Mutations in a nanobody designed against a Jannaschia ASCH domain protein

The target was an ASCH domain protein from Jannaschia: MTSLQEIVDANPEAETFRFGDDAARCDAILALVRSGRKTATCEAARHYGPRGDAWPEVGRRDVALDWDGTPALMVETVAVETRRWSEMDEAFVAAQGEFRDLAHWQKVYRPYFAATGGWSDDMKIMCETFRMVEDYAGKAP

The starting nanobody, numbered sequentially along its chain: QVQLVESGGGLVQPGRSLRLSCAASGYSGLIHRMAWYRQAPGKQRELVASITIRFSTRYADSVKGRFTISRDNGKNTVYLQMNSLKPEDTAVYYCNVEGEDYWGQGTQVTVSS

Computed backbone of the complex, before any changes:
Amino acid sequence: MTSLQEIVDANPEAETFRFGDDAARCDAILALVRSGRKTATCEAARHYGPRGDAWPEVGRRDVALDWDGTPALMVETVAVETRRWSEMDEAFVAAQGEFRDLAHWQKVYRPYFAATGGWSDDMKIMCETFRMVEDYAGKAP
Amino acid sequence: QVQLVESGGGLVQPGRSLRLSCAASGYSGLIHRMAWYRQAPGKQRELVASITIRFSTRYADSVKGRFTISRDNGKNTVYLQMNSLKPEDTAVYYCNVEGEDYWGQGTQVTVSS
Repeated sequence: MTSLQEIVDANPEAETFRFGDDAARCDAILALVRSGRKTATCEAARHYGPRGDAWPEVGRRDVALDWDGTPALMVETVAVETRRWSEMDEAFVAAQGEFRDLAHWQKVYRPYFAATGGWSDDMKIMCETFRMVEDYAGKAP
Repeated sequence: QVQLVESGGGLVQPGRSLRLSCAASGYSGLIHRMAWYRQAPGKQRELVASITIRFSTRYADSVKGRFTISRDNGKNTVYLQMNSLKPEDTAVYYCNVEGEDYWGQGTQVTVSS
């Protein structure tokens, strides 16, 4: 049985996070990561920096939680780049695993970016590729 | 204008718990990053915990394992559950949004035997 405290003690620079914005979405996204269909994520670049989130670094490991806070996965950052909204392509969207195509991604993300600080065609987006390095399923009590 | 209203502070004995809350109003849209800071007499304001809209969390080393930050995105409200309180936790606690230089009045937490 591996508790969150044990994982954090072994990985002192790891941060915890949840995929999605509710329990059902979190479960669905974790399944995509476990199956290998999701190896990428993105977020507006404006949220990173000295007053915001730490910019992702290649080799950093972080813990994805189940919605209730139980450790679900350990992921490792394998690539980080910045793209503008207009530079998003089908390959990166496919790697996110959550979308049929670029048009679907745009339909989901444009309202999200508009609601979280503004959307523009040239906004910068942090684009992270990652791999699952540990799956805690069946290891909880 | 963004308004931040902290609540939930009080006087408690060591080892007890408190739950702080902060509602943010006057902000159009959703707030990405919300945080709790604290300031003890004669000390600089320090980050206690932060949480993003995707629930990514960060904690000061002195509170890891004892404090839990959470949020309700529909209400633009952030919470701090403070367990196993120590005299060293005595401070005025402030919430903050997006790292902006905009602060409410804070809520006093006093931990005294």

All structures, and all verdicts on whether a mutation helped, hurt or preserved binding, were computed rather than measured.

The first candidate changed Ser56 to Pro in the binder's CDR2, where serine had grazed target Glu15, Thr16 and Phe17. Predicted affinity was lower, and the binder could not be placed reliably. Proline may have distorted the backbone beside binder Thr57, which hydrogen-bonded to target Thr16.

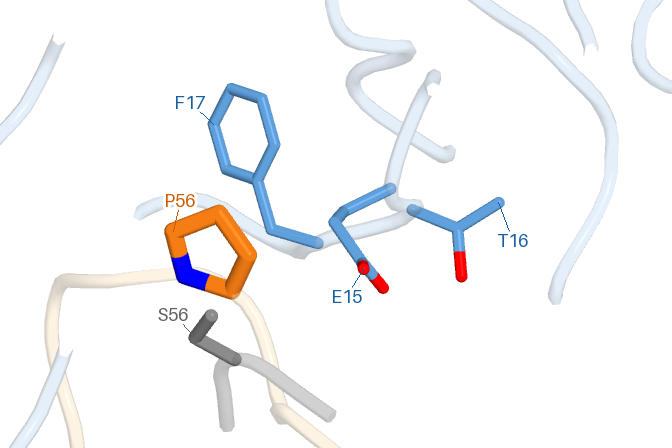
Ser56 to Pro near target Glu15, Thr16 and Phe17, with the old side chain gray, the new one orange and target residues blue. Only one of the repeated predictions is pictured each time, with dashes for its possible hydrogen bonds; the description keeps to bonds found in a majority of the models.

Arg33 to Asn altered a CDR1 residue that lay against target Gly52 and Asp53 and formed a salt bridge with the latter. This candidate came out behind in the prediction, with an uncertain binding mode. Asparagine probably lacked the reach and charge to engage the aspartate.

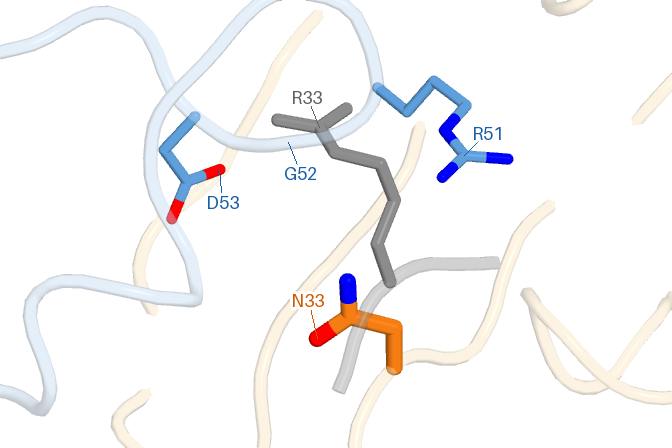
Arg33 to Asn beside target Arg51, Gly52 and Asp53.

Arg33 to Met was then paired with Arg58 to Ile in CDR2. These arginines had formed salt bridges with target Asp53 and Glu15, respectively. The result was a poorer predicted binder with no dependable placement. Losing charge opposite acidic residues was a plausible cause, though the two effects could not be separated.

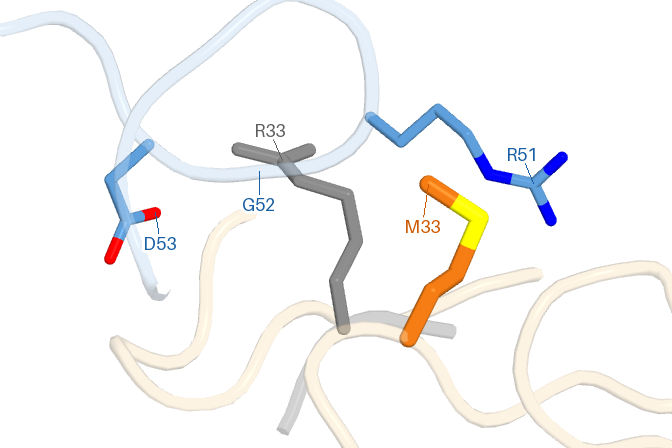
Arg33 to Met beside target Arg51, Gly52 and Asp53.

Arg54 to Glu reversed a charge in CDR2. The arginine had made a salt bridge with target Glu43 and hydrogen bonds to target Tyr109 and the Cys42 backbone. The candidate was inferior by the score, and its position was unresolved. Glutamate could not donate those hydrogen bonds and may have been repelled by Glu43.

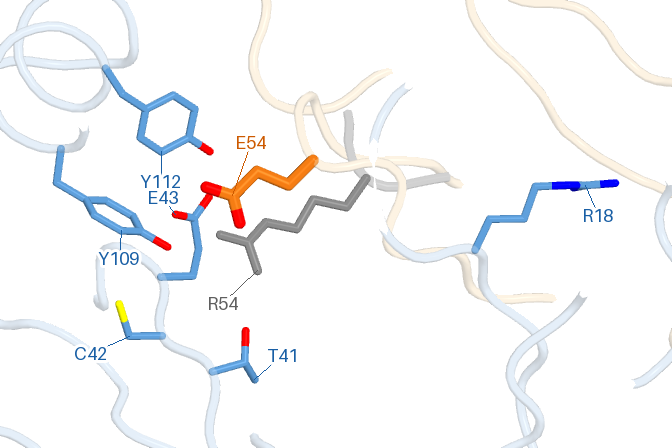
Arg54 to Glu among target Cys42, Glu43 and Tyr109.

In CDR1, Leu30 to Phe changed a residue whose backbone hydrogen-bonded to that of target Ala115, in a helix. Predicted affinity fell, and no trustworthy complex emerged. A rigid aromatic ring may have fitted poorly so close to the helix.

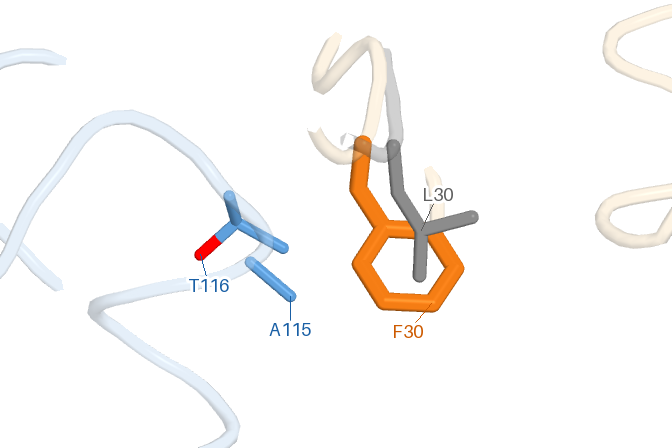
Leu30 to Phe near target Ala115 and Thr116, with the variant laid onto the parent's pose.

Another candidate combined Arg33 to Glu with Thr52 to Met in CDR2. Both old residues had met target Asp53, the arginine through its salt bridge and the threonine only lightly. It came out behind in the prediction, without a settled orientation. Facing acid with acid was likely unfavorable, but methionine may also have contributed.

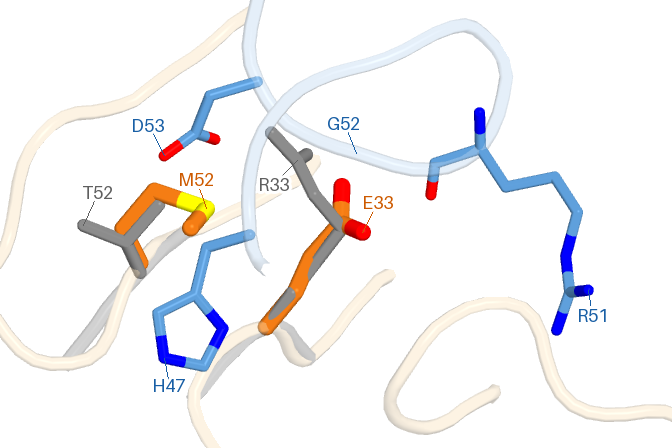
Arg33 to Glu and Thr52 to Met near target His47, Arg51 and Asp53, with the variant laid onto the parent's pose.

Arg54 to Tyr and Phe55 to Ile changed adjacent CDR2 residues. The arginine had bonded to target Cys42, Glu43 and Tyr109, while the phenylalanine rested on target Arg18 and Trp67. The pair made a poorer predicted binder that could not be positioned with confidence. Losing either the charge or the flat ring could have been responsible.

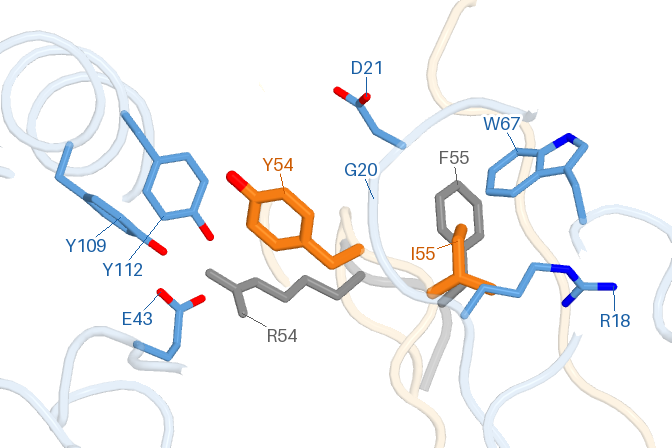
Arg54 to Tyr and Phe55 to Ile near target Arg18, Glu43, Trp67 and Tyr109.

Gly99 to Leu added a side chain in CDR3, where the glycine backbone had hydrogen-bonded to target Arg51. Predicted affinity was essentially unchanged, and the parent sequence was retained. Leucine leaned on target His47, but its backbone no longer bonded to Arg51, and binder Arg54 lost its bond to target Tyr109. Gains and losses seemed to cancel.

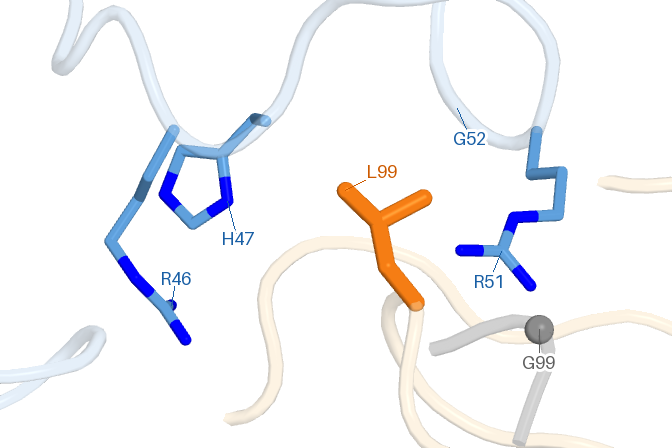
Gly99 to Leu near target His47 and Arg51.

Also in CDR3, Glu98 to Leu replaced a residue that only brushed target His47 and Arg51. The candidate was inferior by the score, with no reliable binding mode. Such faint contacts did not explain the loss, although a negative charge near Arg51 may have been useful.

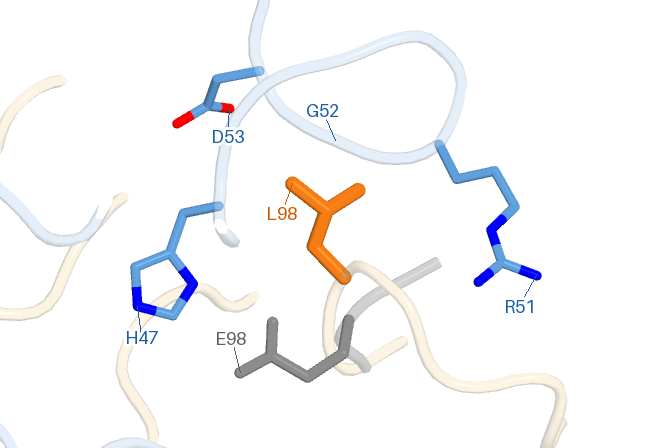
Glu98 to Leu near target His47, Arg51 and Asp53.

His32 to Tyr enlarged a CDR1 ring that sat against target Glu43 and His47 and hydrogen-bonded to the latter. The modelled interface improved, and this candidate became the parent sequence. Tyrosine kept both packing partners but hydrogen-bonded to target Asp53 instead. Its longer reach probably let a hydroxyl meet the carboxylate, a strong acceptor, while the ring stayed seated.

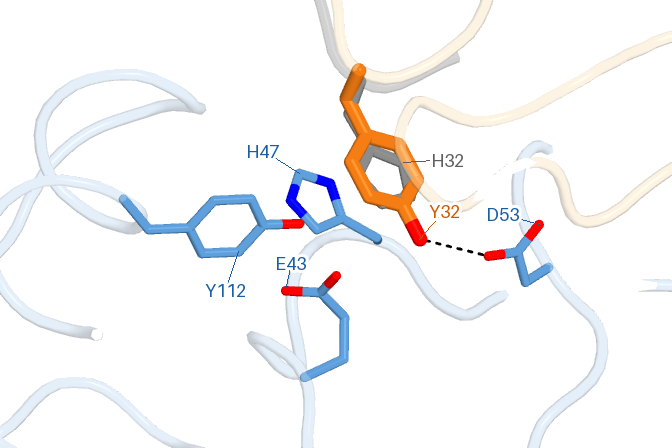
His32 to Tyr among target Glu43, His47 and Asp53.

Leu30 to Val and Arg54 to Val came next, together. In the new parent, the leucine lay against target Ala115 and Thr116 besides making its backbone bond, and the arginine still engaged target Cys42, Glu43 and Tyr109. Predicted affinity was far lower, and the complex was ill-defined. Short, branched valines may have weakened both patches at once.

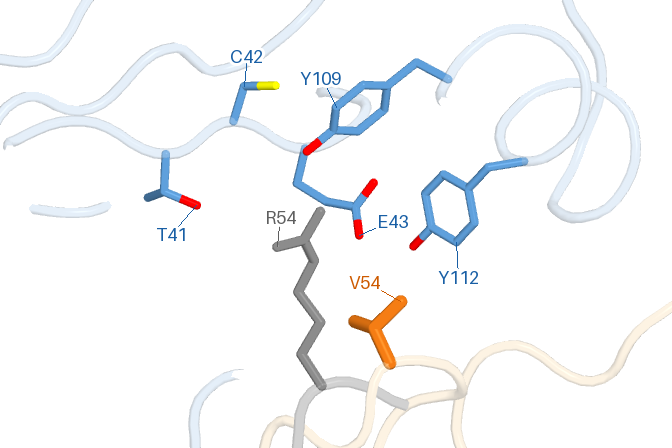
Arg54 to Val near target Cys42, Glu43 and Tyr109.

Ser28 to Pro, in CDR1, was combined with Ser56 to Arg. The first serine had no consistent target contact, and the second skimmed target Glu15, Thr16 and Phe17. This was a better predicted binder, and both mutations entered the parent sequence. Arg56 lay along target Glu15 and Phe17 and formed salt bridges with Glu15 and Asp62, despite the like charge of target Arg60 nearby. Binder Arg54 also gained a backbone hydrogen bond with the backbone of target Arg18. The salt bridges offered the likeliest explanation, but Pro28, though still clear of the target, may have helped shape its loop.

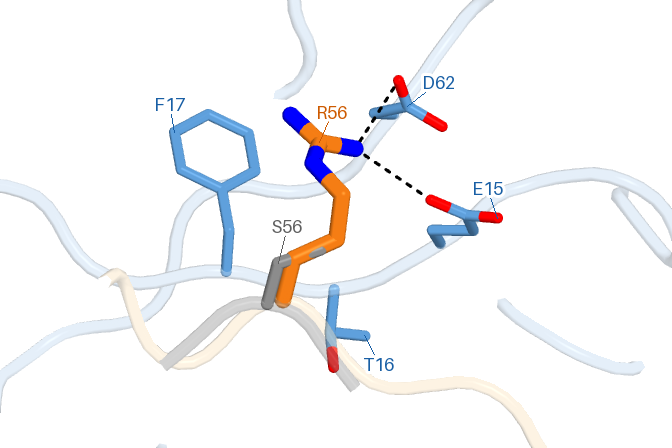
Ser56 to Arg among target Glu15, Thr16, Phe17 and Asp62.

Leu30 to Asn put a polar side chain where leucine had covered target Ala115 and Thr116. The candidate drew roughly level in the prediction, so leucine stayed. Asparagine preserved the backbone bond and packing with Ala115 but lost Thr116. Fit and backbone pairing apparently mattered more here than hydrophobicity.

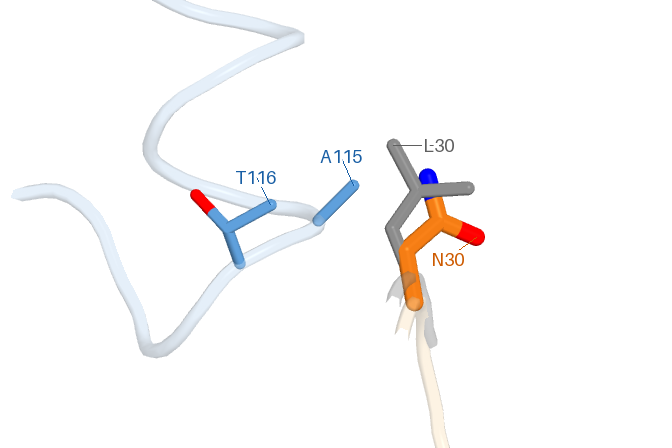
Leu30 to Asn beside target Ala115 and Thr116.

Ile53 to Trp and Phe55 to Leu reshaped CDR2, where the isoleucine touched target Tyr112 and the phenylalanine touched target Arg18 and Trp67. The modelled interface deteriorated. Both replacements kept those partners, while binder Arg54 gained contact with Tyr112 and binder Thr57 gained a bond to the target Thr16 backbone. However, Arg54 lost its hydrogen bonds to the backbones of target Arg18 and Cys42, and binder Arg33 lost one to the target His47 backbone. The altered bulk may have shifted the loop, with neither mutation individually to blame on this evidence.

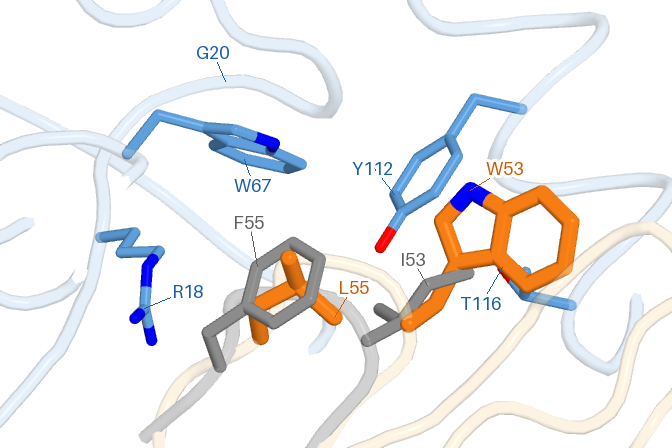
Ile53 to Trp and Phe55 to Leu near target Arg18, Trp67 and Tyr112.

Gly99 to Pro revisited CDR3, where the glycine by now had no lasting target contact. The candidate was superior by the score and became the parent sequence. Proline nestled against target Thr116 and Gly117. Binder Arg54 gave up its bonds to target Cys42, Glu43 and Tyr109 and hydrogen-bonded to the target Gly20 backbone instead, so its salt bridge was evidently dispensable here. Since leucine had brought no gain in an earlier parent, proline's compact shape and rigidity probably counted for more than added bulk.

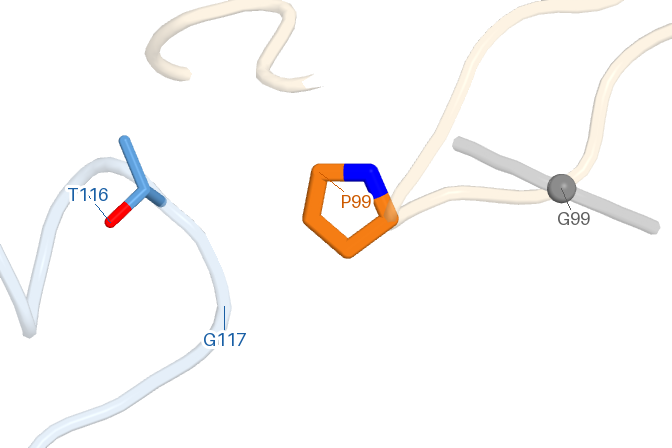
Gly99 to Pro beside target Thr116 and Gly117, with the old binder laid onto the new pose.

Ile31 to Pro changed a CDR1 residue that made no regular contact with the target. Predicted affinity was much lower. Proline made none either, but binder Leu30 lost its packing against target Ala115 and Thr116, and binder Arg54 lost its bond to target Gly20. The restricted backbone probably bent the loop out of its preferred shape.

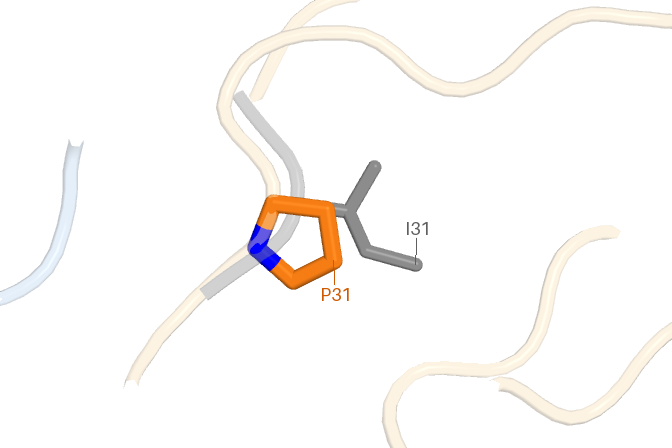
Ile31 to Pro, with no target residue close enough to be drawn.

Leu30 to Arg was then combined with Ile31 to Pro, replacing the leucine that lay against target Ala115 and Thr116 and its noncontacting neighbor. This candidate came out behind the parent in the prediction, though by less than Pro31 alone. Arg30 kept only the backbone bond to Ala115, and binder Tyr32 gained packing with target Asp53. The binder lost the Arg54 bond to target Gly20, the Thr57 backbone bond to target Thr16, and the Pro99 contact with target Thr116. Proline likely disturbed the loop again; the contacts did not clearly explain the smaller loss.

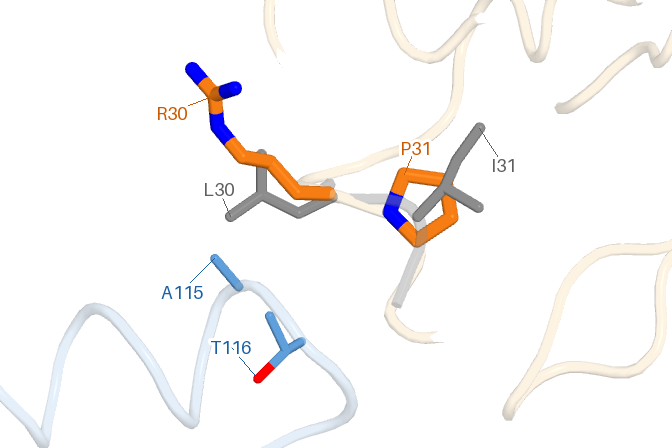
Leu30 to Arg and Ile31 to Pro near target Ala115 and Thr116.

The best design carried Ser28 to Pro, His32 to Tyr, Ser56 to Arg and Gly99 to Pro. It was a far better predicted binder than the starting nanobody, with a confidently modelled interface: QVQLVESGGGLVQPGRSLRLSCAASGYPGLIYRMAWYRQAPGKQRELVASITIRFRTRYADSVKGRFTISRDNGKNTVYLQMNSLKPEDTAVYYCNVEPEDYWGQGTQVTVSS

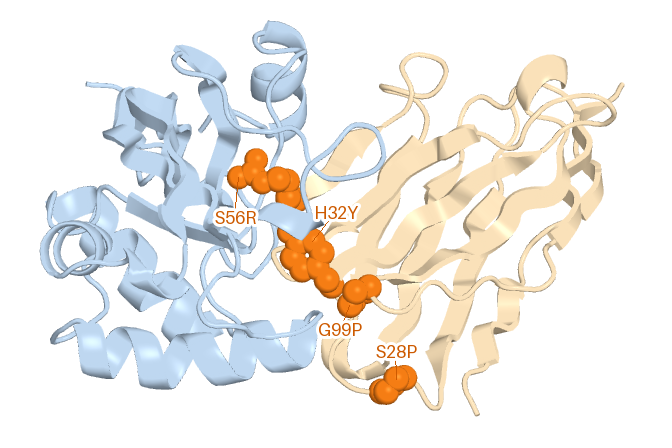
The whole final complex, with the target pale blue, the binder pale orange and side chains that differ from the start as orange spheres.

Overall, the predictions favored long, positive side chains facing the target's acids: binder Arg33 at target Asp53, and binder Arg56 at target Glu15 and Asp62. Binder Arg58 remained alongside target Glu15, Gly52 and Asp53, and framework Tyr37 hydrogen-bonded to target Arg51. They favored tyrosine at binder position 32, against target Glu43 and His47 with its hydroxyl available to Asp53, and proline at 99, against target Thr116 and Gly117. Binder Phe55 stayed on target Arg18 and Trp67, though it was never tested alone.

Backbone pairing also carried the modelled interface, joining binder Leu30, Arg54 and Thr57 to target Ala115, Arg18 and Thr16, respectively. Position 30 accepted leucine or asparagine but not phenylalanine. The predictions argued against replacing binder Arg33, Arg54 or Glu98 with the residues tried, against combining Trp53 with Leu55, and against proline at binder positions 31 and 56, next to residues that pair with the target's backbone.